User: The target is a type II toxin-antitoxin system VapC family toxin from Nostoc.

Target sequence: MGKLPSKGRLMSNLVTDTHALIWYLEDSSRLSPAANQAFEECERGEIVIYIPTICLVEIIYLQEKGRISADMKSQLDAALIAGNSGMILANLTDQVVTTSDGATK

Starting nanobody, numbered sequentially along the chain: QVQLQESGGGLVQPGGSLRLSCAASGLLLFRRVMGWFRQAPGKEREFVAMIIISDGSTDYADSVKGRFTISRDNGKNTVYLQMDSLKPEDTAVYYCAAGFKSRRGLTSPSNADSWGQGTQVTVSS

Predicted structure:
């Protein structure tokens, strides 16, 4: 689980996980109020939220299985391509590999 | 941040129709309420219509109910306002606006966090 839902107090840089991102996109009550506020602050340009590249892979898989809509993925892609959403794609693959001291996921 | 671009305004005779478009970039539209306001010369900006992107539910100002229809094309990140049976009273600059669903919709200009530059609609013989 990313640090986003419980630590939105710092108002600087946050990392989301796949569930939090999906819950935000769905307007799900499962997303904590603090995480929802952080995403809205991000879209207003007040903070940055990093999206690990694995989250996009997982979202593509879920779309292929019909568990999330094509519209949701398309809107996310358009926002990332435009580059002004406050959400930044981050490649964490090399970091995960190099921190092998029991942190493998 | 959010960029909204209106198009489709123009001059039309009473009883005519126009379709306005609002293209959005940089938005996660699924989280948004989108809508239209209008401003006639010497008047304040007034609510026209709104749509909640996630479920398609709509609301309209009483003055346009039955004549105007707001719709969305989520694949193109675009919201439309179909304006039928236009009257001289509909003459105004029409503005696209965006807000968050949690702000009780877009019936007040203060609930918008993003605005387009406006497109002129003139209804005259």
């Amino acid at each position: 689980m990313g640090k986003l839902p419980s630590k939105g107090r710092l108002m600087s840089n946050l990392v989301t996980d796949t569930h939090a991102l999906i819950w935000y996109l769905e307007d799900s009550s499962r997303l904590s109020p603090a995480a929802n506020q952080a995403f809205e602050e991000c879209e207003r340009g007040e903070i940055v939220i990093y999206i690990p590249t694995i989250c996009l892979v997982e979202i593509i898989y879920l779309q292929e299985k019909g568990r999330i809509s094509a519209d949701m993925k398309s809107q996310l892609d358009a926002a990332l391509i435009a580059g002004n959403s406050g959400m930044i794609l981050a490649n964490l693959t090399d970091q995960v590999v190099t921190t092998s001291d029991g942190a493998t996921k | 941040q959010v960029q909204l671009q209106e198009s489709g305004g123009g001059l039309v005779q009473p009883g005519g129709s126009l379709r306005l478009s609002c293209a959005a970039s940089g938005l996660l539209l699924f989280r948004r309420v989108m809508g239209w306001f209008r401003q006639a010369p010497g008047k304040e900006r007034e609510f026209v219509a709104m749509i909640i992107i996630s479920d398609g539910s709509t609301d309209y100002a009483d003055s346009v109910k039955g004549r105007f229809t707001i719709s969305r094309d989520n694949g193109k990140n675009t919201v439309y306002l179909q304006m039928d049976s236009l009257k001289p009273e509909d003459t105004a600059v029409y503005y696209c606006a965006a807000g968050f669903k949690s702000r009780r919709g877009l019936t007040s200009p203060s609930n918008a966090d993003s605005w387009g530059q406006g497109t002129q609609v003139t209804v005259s013989s």

Model: All structures and binding effects here are computed predictions, not experimental findings.

User: Is predicted binding diminished in the L28K, I53N variant?

Model: Yes, it is predicted to be diminished. The binder's L28, in CDR1, nestles against target Y24, L25, E43, L76 and M87, while CDR2's I53 makes no lasting contact. The variant has no reliable placement, possibly because lysine brings charge into a mostly hydrophobic patch. The starting sequence remains the working design.

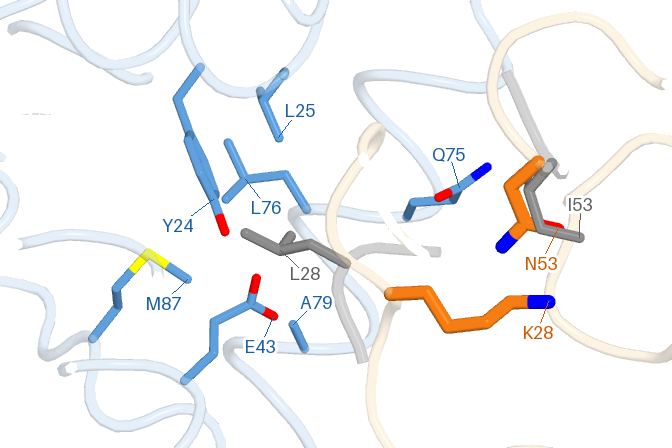
L28K and I53N on the earlier pose near target Y24, L25 and M87, with old side chains gray, new ones orange and target residues blue. In every panel, a dashed line is a polar contact in that particular model; only those that persist from model to model count as bonds in the text.

User: Would L27F be worth keeping?

Model: Not especially; predicted binding barely changes, so L27 stays. This CDR1 leucine only grazes target E43, Q75 and A79, and phenylalanine likewise skims E43, A79 and S85. Binder Q1 loses a backbone hydrogen bond to target N84.

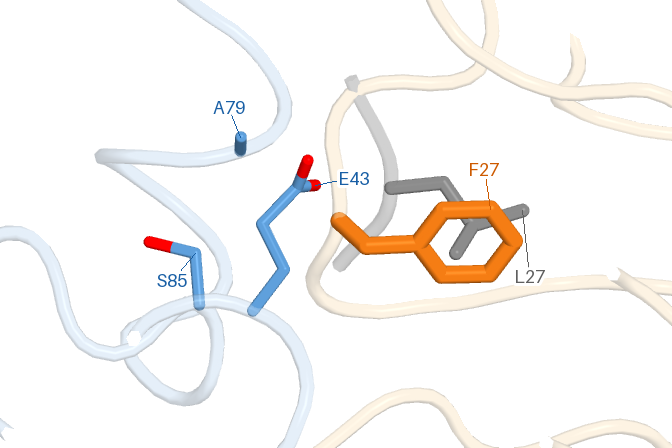
L27F beside target E43, A79 and S85.

User: What happens if we go with L28I and F30N?

Model: Modelled binding improves, making this the working design. In CDR1, F30 rests on target Q75, whereas N30 hydrogen-bonds to the backbone of target L25 and E26, a role that suits an amide. The pose shifts: I28 retains most of leucine's packing, but the backbone bonds from binder 28 to target E43 and from binder R31 to target Y24 disappear. Neither swap can claim the gain alone.

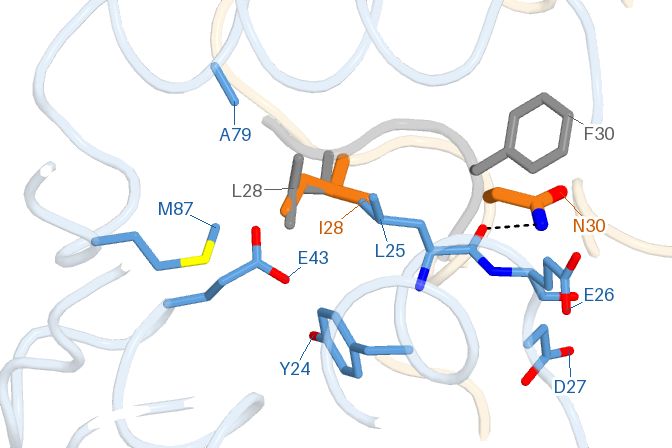
L28I and F30N with target Y24, L25, E26 and E43.

User: True or false: G26P, S54W and F100E would cost predicted binding.

Model: True, much of it is predicted to go, and the docking becomes uncertain. CDR1's G26 brushes the target around A82, CDR2's S54 hydrogen-bonds to target D27, and CDR3's F100 lies against target E40, E43 and R44. Glutamate between two acids is one plausible culprit, though tryptophan also removes serine's hydroxyl and proline constrains the loop.

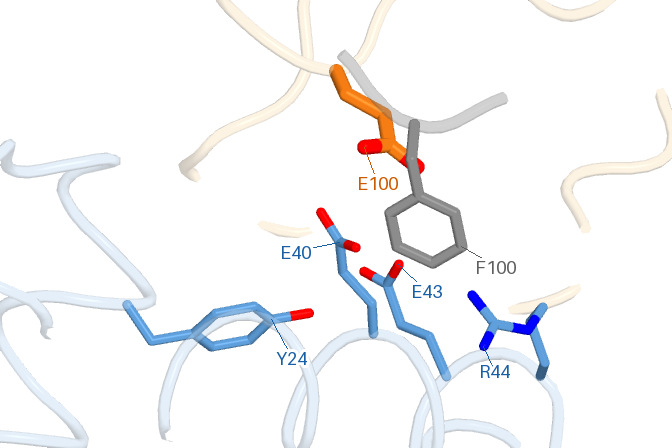
F100E near target E40, E43 and R44.

User: G26L with D113S: keep or toss?

Model: Toss; computed binding worsens sharply, with no dependable pose. Binder G26 only skirts target A78, A79, A82 and N84, and CDR3's D113 is marginally near target R44. Such light contacts do not explain the large drop.

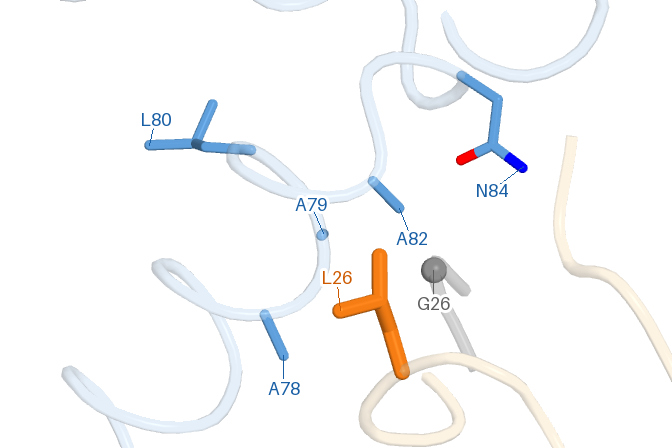
G26L on the earlier pose beside target A78, A79 and A82.

User: Would G26V, F100K and K101Y be expected to raise or lower binding?

Model: They are predicted to lower it a lot, and no convincing complex emerges. Besides adding bulk at binder 26, the swaps remove F100's ring from target E40, E43 and R44, and the charge behind K101's salt bridge to target D27. Any of these could matter.

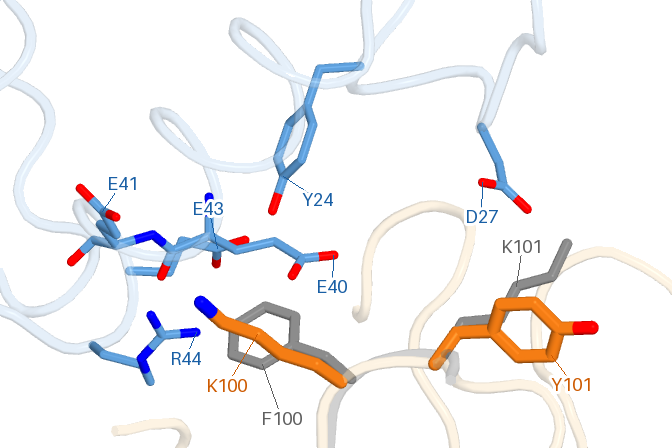
F100K and K101Y on the earlier pose near target D27, E40 and E43.

User: Is modelled binding diminished with I28N and R31V?

Model: Yes, greatly in the prediction, which finds no trustworthy pose. Asparagine puts a polar group where I28 meets the target's hydrophobic patch. CDR1's R31 packs against target Y24, forms salt bridges with D27 and E40, and hydrogen-bonds to N36; valine cannot supply those polar links.

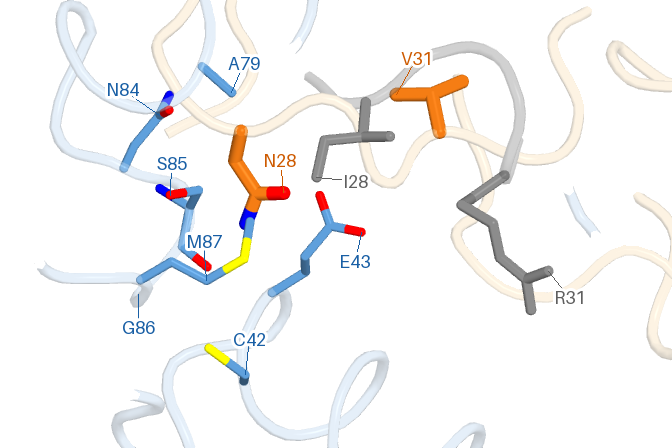
I28N and R31V on the earlier pose, with target E43, A79 and M87.

User: If F100Y were adopted, would it be worth keeping?

Model: No, predicted binding declines. Tyrosine still lies against target E40 and E43 and adds a hydrogen bond to E43. However, it stops packing against target R44, and binder I28 loses E43. The new bond apparently fails to repay the disturbed fit.

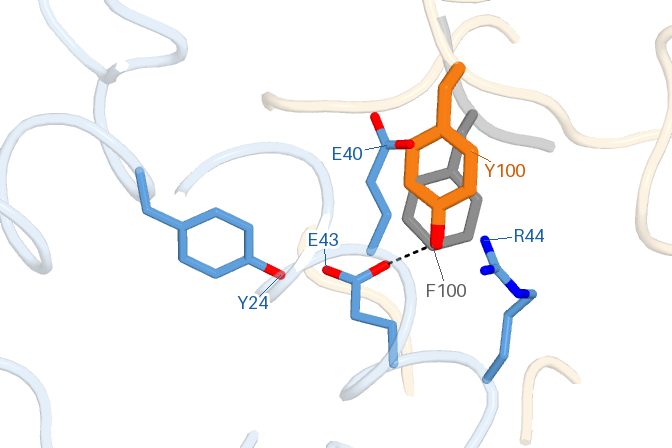
F100Y beside target E40, E43 and R44.

User: What happens with I28W?

Model: Modelled binding gets weaker. Tryptophan retains target L25 and M87 and reaches Q75, L76 and A79, but gives up Y24 and E43. Although binder Q1 gains contact with target R44, the patch seems to prefer a smaller hydrophobic side chain.

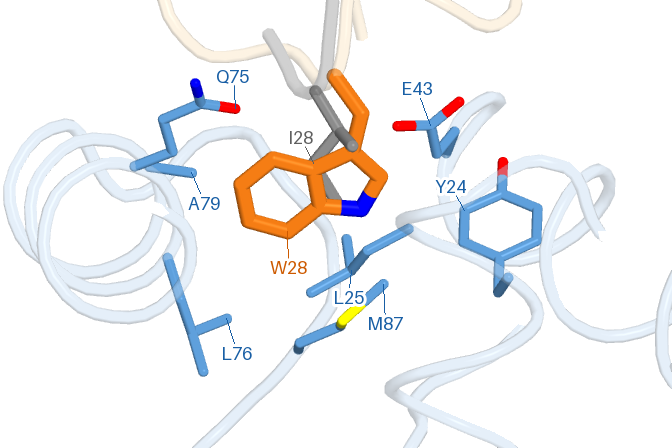
I28W among target Y24, L25, L76 and M87.

User: True or false: R103S would be expected to cost binding.

Model: False; it gains predicted binding and joins the working design. CDR3's R103 has no stable contact, and serine only brushes target R44. In the starting complex these two arginines sit close, so relief of repulsion may help. The backbones of binder L29 and N30 also gain hydrogen bonds to target Q75.

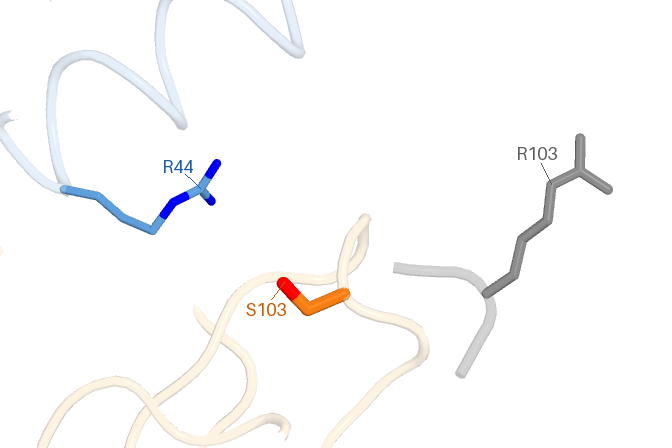
R103S near target R44, with the old binder laid onto the new pose.

User: S54N: keep or toss?

Model: Toss; computed binding is far worse. Serine packs against and hydrogen-bonds to target D27, while asparagine merely grazes E26 and D27. Binder I28 gains target Y24, but both backbone bonds to target Q75 vanish. Polarity alone seems insufficient here: the short hydroxyl probably has the geometry D27 needs.

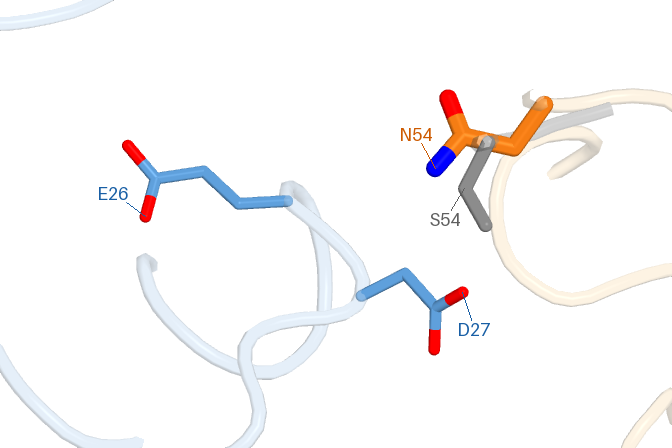
S54N beside target E26 and D27.

User: Would G26K, L29E and S102G be expected to raise or lower binding?

Model: They are predicted to lower it heavily, leaving the placement unresolved. Glycine removes the hydroxyl through which CDR3's S102 bonds to target E40. Two charges also enter CDR1, where G26 is near target A82 and L29's backbone bonds to target Q75. Their effects cannot be separated.

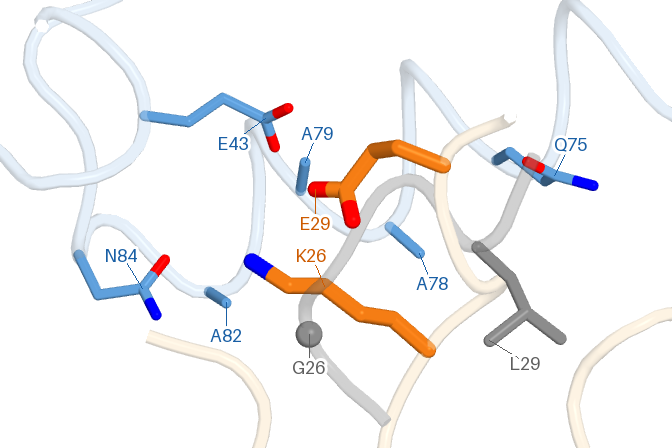
G26K and L29E on the earlier pose near target Q75, A79 and A82.

User: Is computed binding diminished with I28L, N30F and S102G?

Model: Yes, the predicted loss is large. Leucine still fills the hydrophobic patch, and F30 retains the backbone bond to target Q75. But binder 30 no longer bonds to target L25, binder 102 releases target E40, and S54 leaves target D27. These polar losses probably outweigh the contacts gained by binder Q1, R31 and D113.

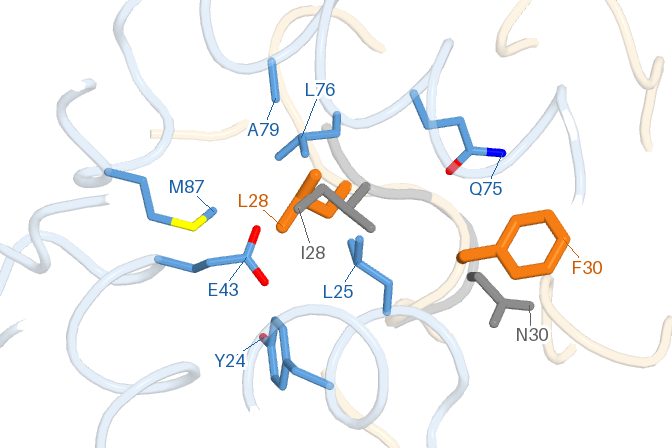
I28L and N30F with target Y24, L25 and Q75.

User: Would G26H, L29F and I52T be worth keeping?

Model: Yes, modelled binding improves, and all three enter the working design. Histidine packs against target I81 and A82, turning glycine's glancing approach into real contact. F29 only brushes target Q75, without L29's backbone bond, and CDR2 position 52 has no steady contact either way. Binder I28 gains target Y24 and D113 settles against target R44, while Q1 loses a backbone bond to target A82. Histidine is a plausible contributor, but is never tested alone.

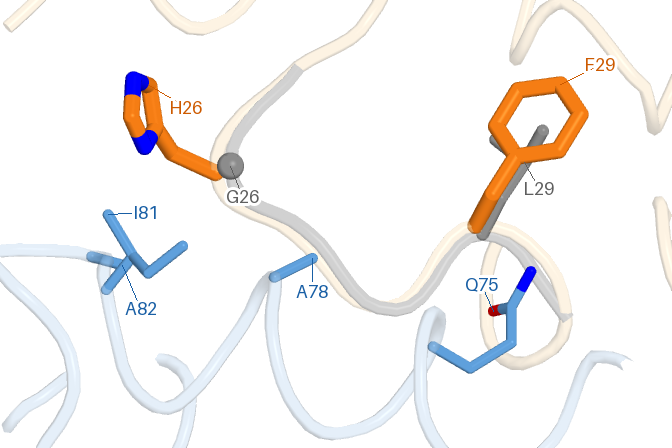
G26H and L29F beside target Q75, I81 and A82.

User: What happens if we go with I28L, F29W and R31F?

Model: Predicted binding gets much weaker, with no credible docking. Leucine resembles I28 chemically, and F29 hardly engages target Q75. The likeliest cause is losing binder R31, since phenylalanine cannot form its salt bridges to target D27 and E40.

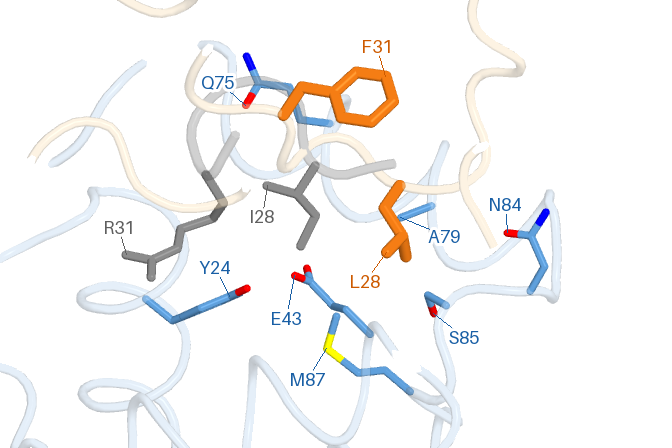
I28L and R31F with target Y24, E43 and M87.

User: True or false: L27R, F29R and S102R would cost predicted binding.

Model: True, a great deal is lost in the model, and the pose is indeterminate. Binder L27 and F29 make only faint contacts, while S102 hydrogen-bonds to target E40. Arginine could complement that acid, but may be too long or crowd binder R31, which already pairs with it. The other swaps may contribute too.

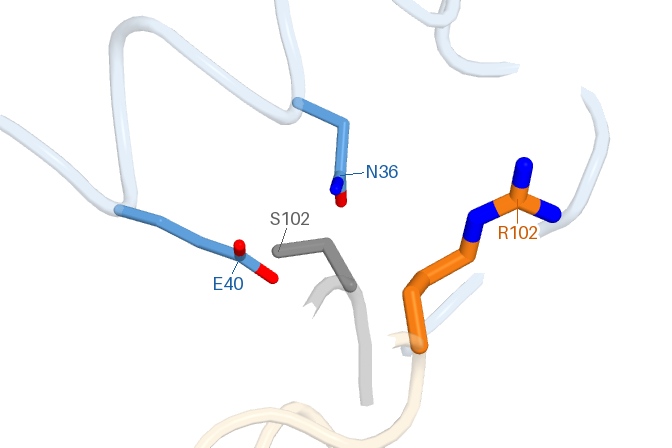
S102R on the earlier pose near target N36 and E40.

User: Which design is best overall?

Model: The one carrying G26H, L28I, L29F, F30N, I52T and R103S. It is predicted to bind far better than the start, with a confidently modelled interface.

Final sequence: QVQLQESGGGLVQPGGSLRLSCAASHLIFNRRVMGWFRQAPGKEREFVAMITISDGSTDYADSVKGRFTISRDNGKNTVYLQMDSLKPEDTAVYYCAAGFKSSRGLTSPSNADSWGQGTQVTVSS

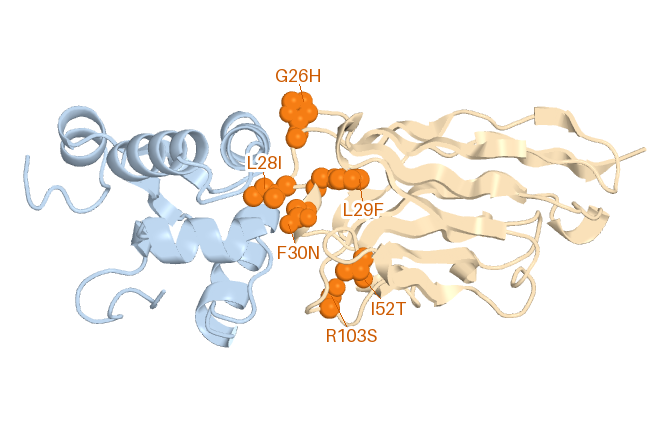
The final complex, with the target pale blue, the binder pale orange and changed side chains as orange spheres.

User: What does this target want from a binder?

Model: The predictions favor a medium-sized hydrophobic residue at binder 28, against target Y24, L25 and M87, and phenylalanine at binder 100, across target E40, E43 and R44. The target's acids suit positive charges from R31 and K101 and small hydroxyls from S54 and S102: R31 bridges D27 and E40, K101 and S54 engage D27, and S102 engages E40. Binder N30 offers an amide to the target's L25 backbone, and H26 a ring to target I81 and A82, though support for both comes from combined swaps.

Single swaps argue against tryptophan at binder 28, asparagine at 54, tyrosine at 100 and arginine at 103. Less directly, the predictions disfavor polar residues at 28 and replacing R31 or S102.